Interviewer: What is the target, and where does the binder sit?

Designer: It is RatA, a ribosome association toxin from Betaproteobacteria. Helices 3 and 4 of a 93-residue minibinder lie against its strands and the neighbouring loops and helix surface. All structures and binding effects here are computed predictions, not experimental findings.

Interviewer: The target sequence is: MHRVHRSVIVPYSSAQMFALVQDVAQYPRFLPWCAASQVRPQAGNVVEARVEIAYLGVRSYFTTRNVHRFPEAIDLNLIDGPFRELRGEWNFRALREDACKVSLELQYRFAAGLLGRAIAPVFERLANSLVDAFAARAQDLYGDIDGHGDD

The starting binder is: EDDLLKFIISFLEKAGYLSTDEILNLFRELKKLVRKIFGDEEARSFIISLKHIEIFFRRDGGSDPKEVLAIFKDFLEDLKEFLKEKEEKKKKE

The predicted pose of the binder on its target:
Amino acid sequence: MHRVHRSVIVPYSSAQMFALVQDVAQYPRFLPWCAASQVRPQAGNVVEARVEIAYLGVRSYFTTRNVHRFPEAIDLNLIDGPFRELRGEWNFRALREDACKVSLELQYRFAAGLLGRAIAPVFERLANSLVDAFAARAQDLYGDIDGHGDD
Amino acid sequence: EDDLLKFIISFLEKAGYLSTDEILNLFRELKKLVRKIFGDEEARSFIISLKHIEIFFRRDGGSDPKEVLAIFKDFLEDLKEFLKEKEEKKKKE
Repeated sequence: MHRVHRSVIVPYSSAQMFALVQDVAQYPRFLPWCAASQVRPQAGNVVEARVEIAYLGVRSYFTTRNVHRFPEAIDLNLIDGPFRELRGEWNFRALREDACKVSLELQYRFAAGLLGRAIAPVFERLANSLVDAFAARAQDLYGDIDGHGDD
Repeated sequence: EDDLLKFIISFLEKAGYLSTDEILNLFRELKKLVRKIFGDEEARSFIISLKHIEIFFRRDGGSDPKEVLAIFKDFLEDLKEFLKEKEEKKKKE
């Protein structure tokens, strides 16, 4: 069983960061490893999200059932992909009106065989970098609070 | 790695007694240390978080320092937990 737990503190509201992360249709625009994505709304607060990976010669995909608990969380459960198991949660904890902590927690096992062995190191690297990618995207969309004051 | 834990412990013991300028200098040193220990790729989320917390201190540190210090303390607990997880992973490998 593999686990990923990463977080980042950002100067945007939990609602703003929720909106970014839930918009899976936009992922190919800013995630270089994401070749394509599809979103199919279901009943209520549930969507079905498919993400296609193309990175370092590895091509794969996975589909999850995403349950939206606006603005605090998105639950991820595997529907299809090269996994025996995959569960996850995005969490958006409000720290202030204009700040939150964005966390990703994933637990997963790859399917047995050559395909699972090929994707394992790629997926782990991508999963560990997701919160960074969304923080960077938020700067592009919502503006930088201090883009010139560093160092 | 022991240096990072010593830094975190020292800061938690001293945080109530430090000036805003002293706290900002600690952010600079912590960013350097985190990059050194984890490398650029794994450190990136922590560096991003530290940049944002530093901005909160510059804007609000004089008027509402307890709230901003609470955010920083929360960050340090996450960093401690990640360091522990990374050390356990190395032992298994």

Each step is compared with the template, the best design so far. We begin with E to R at position 13, in binder helix 1, where the glutamate has no lasting target contact. Is that expected to increase affinity?

Designer: No; no real difference is expected, and the template stays. The arginine does not engage the target either, which probably explains why reversing the charge matters so little.

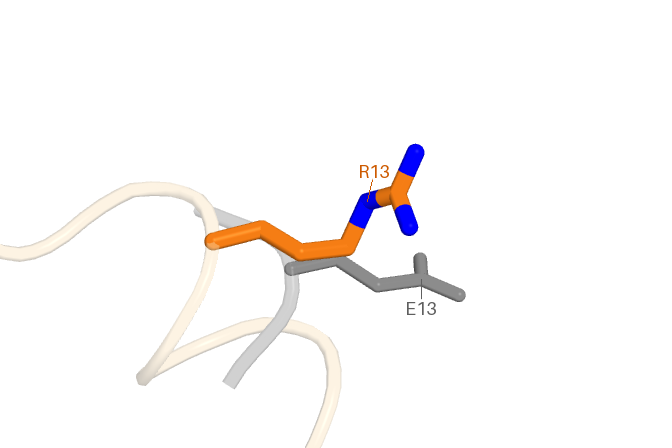
E to R at binder position 13, old side chain gray and new orange, with no target residue (blue in other close-ups) near enough to draw. These views use one predicted model apiece and draw its polar contacts as dashes; the text goes by what most predictions agree on, which may be fewer bonds.

Interviewer: Next come D to H at 60, E to D at 67, F to W at 75 and F to Y at 82. Binder D60 forms a salt bridge with target R96, and E67 rests against that arginine. Binder F75 grazes target I9, and F82 lies on target R6. What does this do to the strength of the complex?

Designer: It is predicted to weaken it greatly, so nothing is kept. Binder H60 rests on target R96 and hydrogen-bonds to target D98, while D67 takes over the salt bridge. Binder W75 still only grazes the target, and Y82 loses its contact. In helix 3, E41 loses a salt bridge to target R125, and S45 a backbone hydrogen bond to target D132. The binder may be shifting, though no single change can be blamed.

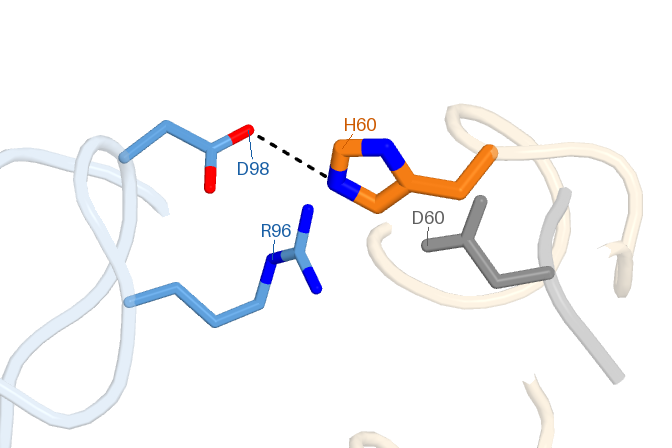
D to H at binder position 60, with target R96 and D98.

Interviewer: Would F to Q at 82 alone, removing the ring from target R6, hurt the binder's grip?

Designer: No, predicted binding holds steady, and the template stays. The glutamine lies against target H5 and hydrogen-bonds to its backbone, perhaps making up for the lost ring.

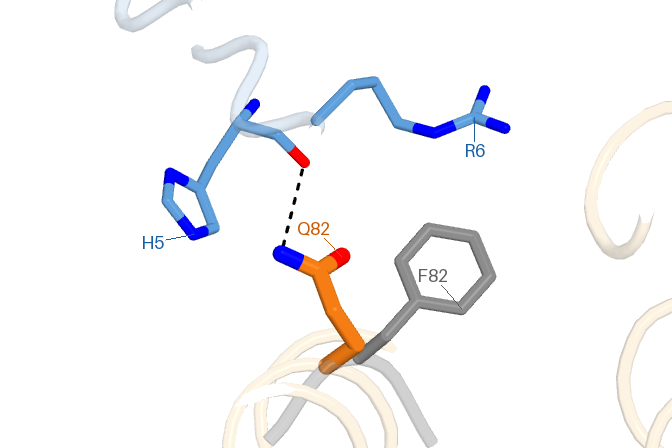
F to Q at binder position 82, with target H5 and R6.

Interviewer: Now take I to M at 55, R to K at 59, D to E at 74 and K to R at 89. Binder I55 touches target I145 and D146. The others form salt bridges: R59 with target D98, D74 with target R93 and K101, and K89 with target E124. Is higher affinity expected?

Designer: No; it is expected to stay about level, and these are not adopted. Binder E74 keeps both bridges and M55 moves to target P11, while K59 and R89 lose their bridges. Those lost pairings seem dispensable in this combination.

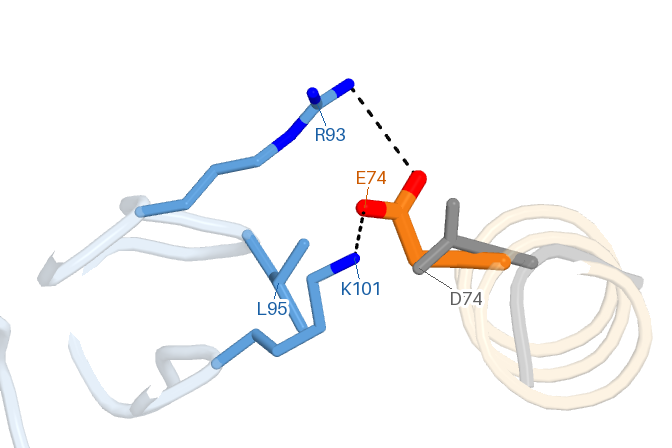
D to E at binder position 74, with target R93, L95 and K101.

Interviewer: Binder I53 only brushes target I9. What does I to A at 53 do to the complex?

Designer: It weakens it sharply in the prediction and is dropped. The binder can no longer be placed reliably. So slight a contact does not explain that; the isoleucine may support the binder's own helix packing.

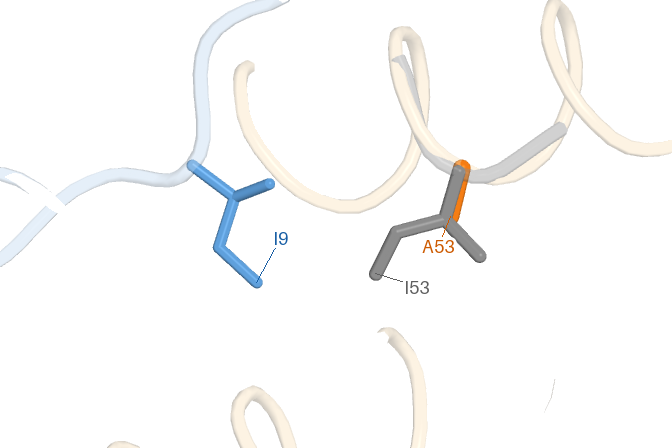
I to A at binder position 53, with target I9.

Interviewer: This step combines S to E at 10, H to N at 52, I to M at 55 and R to K at 59. Binder S10 has no stable partner, while H52 hydrogen-bonds to the backbone of target I9 and touches target V10 and P11. Binder I55 and R59 start as before. Would the grip suffer?

Designer: No, it is predicted to hold, and the template is unchanged. Binder N52 keeps the backbone bond and the P11 contact, suggesting that an amide can stand in for the histidine ring. Binder M55 meets target P11 and H148, while E10 and K59 find no regular partner.

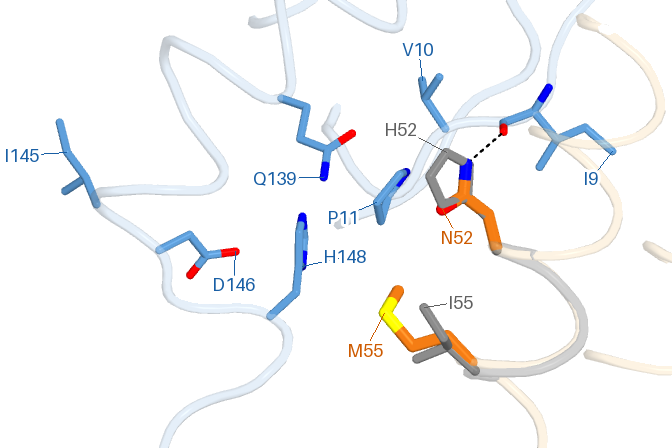
H to N at binder position 52 and I to M at 55, with target residues including I9, P11, I145 and H148.

Interviewer: Consider E to H at 41, I to F at 53, I to N at 55 and I to Q at 71. Binder E41 pairs with target R125, I53 brushes target I9, I55 touches target I145 and D146, and I71 nestles against target I9, L95 and R96. Is affinity expected to rise?

Designer: No; a large decrease is expected, and the set is discarded. No dependable bound arrangement emerges. A polar glutamine in a largely hydrophobic patch could be costly, as could a bulky ring at 53, but their effects cannot be separated.

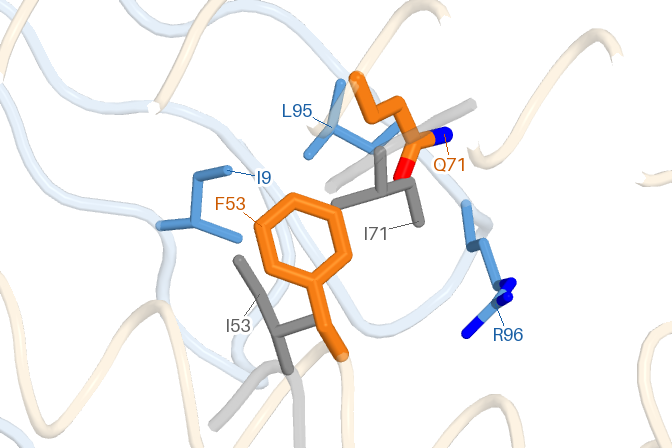
I to Q at binder position 71 and I to F at 53, with target I9, L95 and R96.

Interviewer: What about E to R at 41, F to Y at 46, I to L at 53 and E to D at 67? In that order, the old residues pair with target R125, skim R6, skim I9 and lean on R96. What happens to the strength of the complex?

Designer: Its computed strength falls steeply, so the template stands. Binder R41 puts a positive charge beside target R125, Y46 loses contact, L53 settles on target I9, and D67 hardly reaches target R96. Binder E42 and S45 also lose their hydrogen bonds to target R6. Charge repulsion is one plausible contributor.

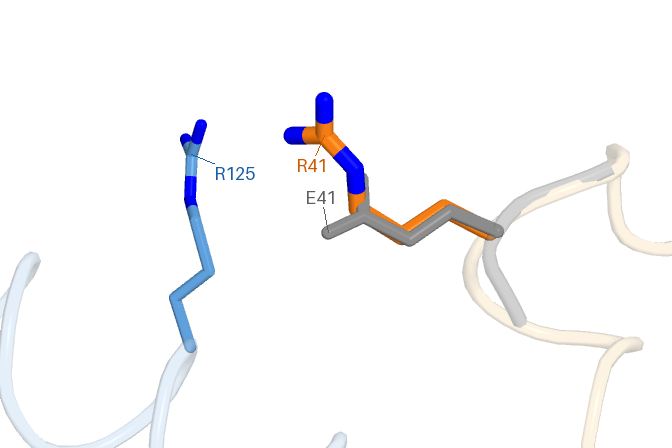
E to R at binder position 41, with target R125.

Interviewer: Next are S to N at 49, I to K at 55, E to Q at 67 and D to V at 78. Binder S49 hydrogen-bonds to the backbone of target I9, and D78 bonds to target S7 and pairs with target K101. Binder I55 and E67 start on target I145 and R96, respectively. Would this hurt the grip?

Designer: Yes, predicted binding is far weaker, and none is retained. The binder's placement becomes uncertain. Asparagine might crowd the target strand, and valine cannot make aspartate's polar bonds, but neither change is isolated.

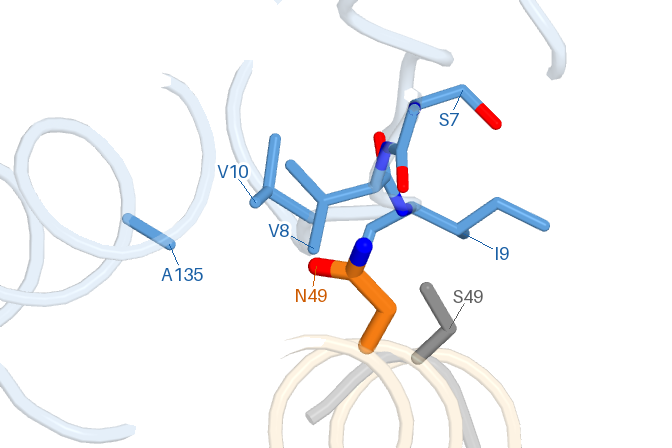
S to N at binder position 49, overlaid on the template's pose, with target S7, V8, I9, V10 and A135.

Interviewer: Is E to S at 67 alone, replacing the glutamate that leans on target R96, expected to increase affinity?

Designer: Yes, an increase is expected, and this becomes the template. The serine hydrogen-bonds to R96, and binder F56 now rests on that arginine too. A small hydroxyl side chain may hold it while leaving room for the ring. Elsewhere, binder F82 gains contact with target H5, though some hydrogen bonds go, including that from binder D78 to target S7.

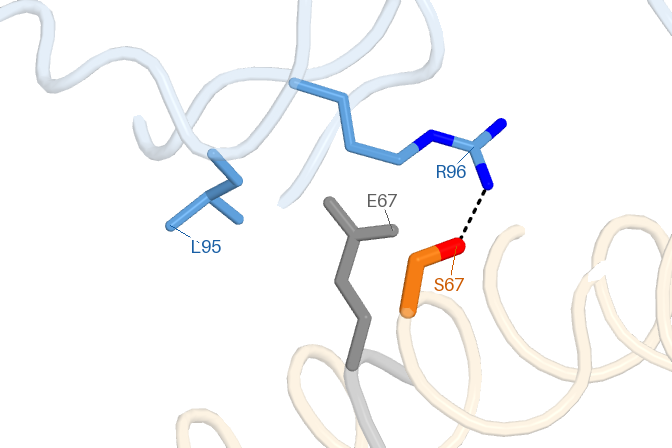
E to S at binder position 67, with target L95 and R96.

Interviewer: Binder D60 forms a salt bridge with that same arginine. What does D to E at 60 do to the complex?

Designer: It is predicted to weaken it, so aspartate stays. The bridge survives and some hydrogen bonds return elsewhere, but binder F56 leaves target R96 and F75 leaves target I9. The longer side chain may disturb packing despite having the same charge.

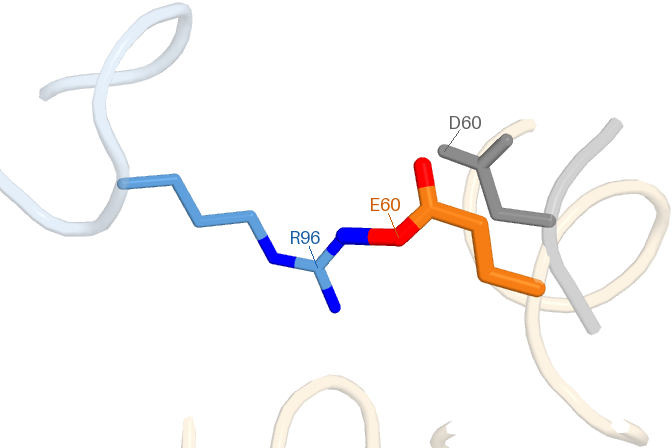
D to E at binder position 60, with target R96.

Interviewer: Now come S to I at 49, F to Y at 56, V to L at 68 and E to Q at 85. Binder S49 bonds to target I9, and F56 sits among target P11, R96, A99 and I145. Binder V68 just reaches target R96, while E85 pairs with target R3 and bonds to target H5. Would the grip suffer?

Designer: Yes, severely in the prediction, and the template stays. There is no trustworthy pose to inspect. Isoleucine adds bulk and lacks serine's hydroxyl, so position 49 is again a suspect, though the other changes could be responsible.

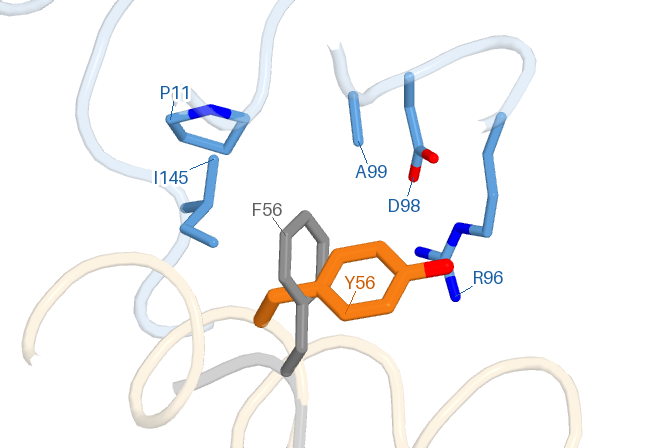
F to Y at binder position 56, overlaid on the template's pose, with target P11, R96, D98, A99 and I145.

Interviewer: Take R to S at 44, H to N at 52, I to M at 55 and E to A at 85. Binder R44 lies on target D132, H52 on target I9 through P11, I55 on target I145, and E85 on target R3 and H5. Is a gain in affinity expected?

Designer: No; it is expected to be much the same, and nothing carries forward. Binder S44 hydrogen-bonds to target R6 and D132, N52 keeps the backbone bond, M55 stays on target I145, and A85 loses its partners. Gains and losses may cancel, or each may be small.

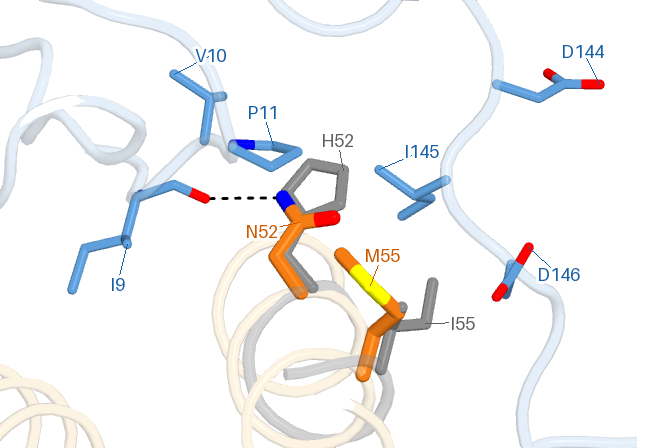
H to N at binder position 52 and I to M at 55, with target residues including I9, V10, P11 and I145.

Interviewer: Another step has R to E at 44, S to A at 67, D to L at 74 and F to M at 82. Binder R44 touches target D132, S67 bonds to target R96, D74 bridges target R93 and K101, and F82 covers target H5 through S7. What does this do to the complex?

Designer: The modelled complex is weaker, so these are dropped. Binder E44 sits against the likewise acidic D132, and both A67 and F56 lose R96. Binder L74 trades its salt bridges for contact with target R93 and L95, and M82 keeps only H5. The lost polar bonds plausibly contribute.

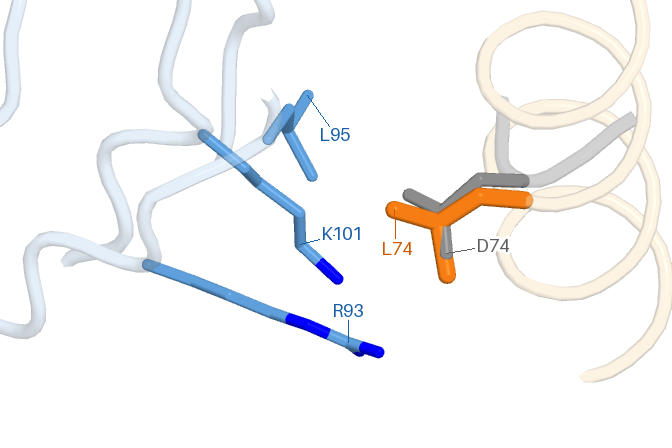
D to L at binder position 74, with target R93, L95 and K101.

Interviewer: Then there are N to A at 25, E to M at 41, R to S at 44 and I to M at 55. Binder N25 has no consistent target contact, E41 now only grazes target R125, R44 lies on target D132, and I55 on target I145. Would these hurt the grip?

Designer: No, they are predicted to improve it, and all enter the template. Binder S44 hydrogen-bonds to D132, M41 skims target R6 and R125, and A25 and M55 have no lasting contact. The new bond may help, but S44 and M55 also appear in a neutral step, so the credit belongs to the set.

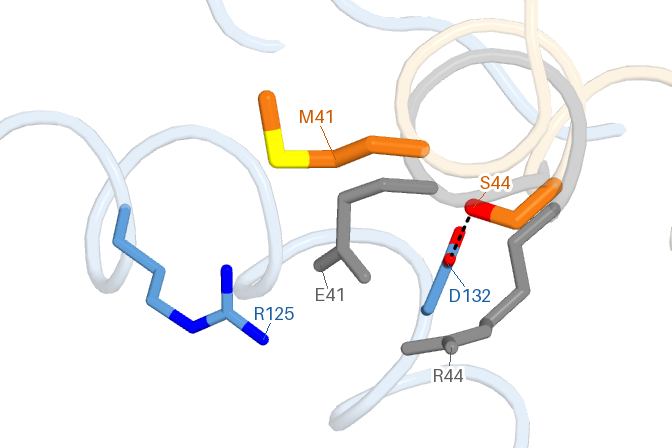
R to S at binder position 44 and E to M at 41, with target R125 and D132.

Interviewer: Which design is best overall?

Designer: That one, with A25, M41, S44, M55 and S67. It is predicted to bind better than the start, with a confidently modelled interface. Its sequence is: EDDLLKFIISFLEKAGYLSTDEILALFRELKKLVRKIFGDMEASSFIISLKHIEMFFRRDGGSDPKSVLAIFKDFLEDLKEFLKEKEEKKKKE

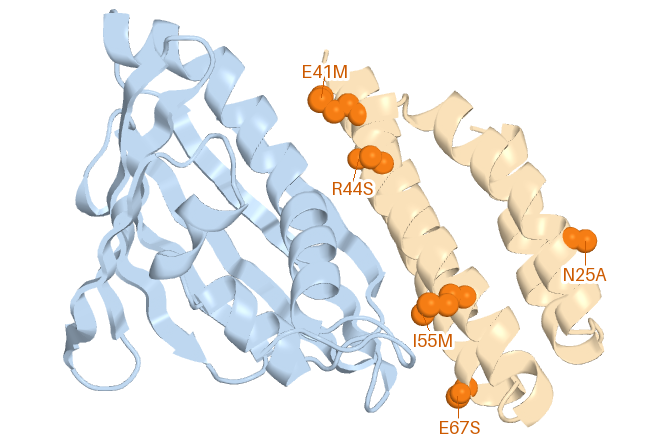
The whole final complex, target pale blue and binder pale orange, with side chains that differ from the start as orange spheres.

Interviewer: What does this target want from a binder?

Designer: The predictions favor hydrophobic packing bordered by polar bonds. Binder I48, F56, I71 and F75 cover target V8, I9, P11 and L95, while serine at 49 and histidine or asparagine at 52 bond to the target strand's backbone. Acids at binder positions 60, 74, 78 and 85 meet the target's positive charges, though 85 appears replaceable, and 82 accepts phenylalanine or glutamine. Target R96 favors short partners, aspartate at 60 and serine at 67, and serines at 44 and 45 bond to target D132.

The predictions argue against shrinking binder I53 or lengthening D60. More tentatively, since the evidence comes from grouped changes, they disfavor larger residues at 49, a positive charge at 41, a polar residue at 71 and hydrophobic replacements at 74 or 78.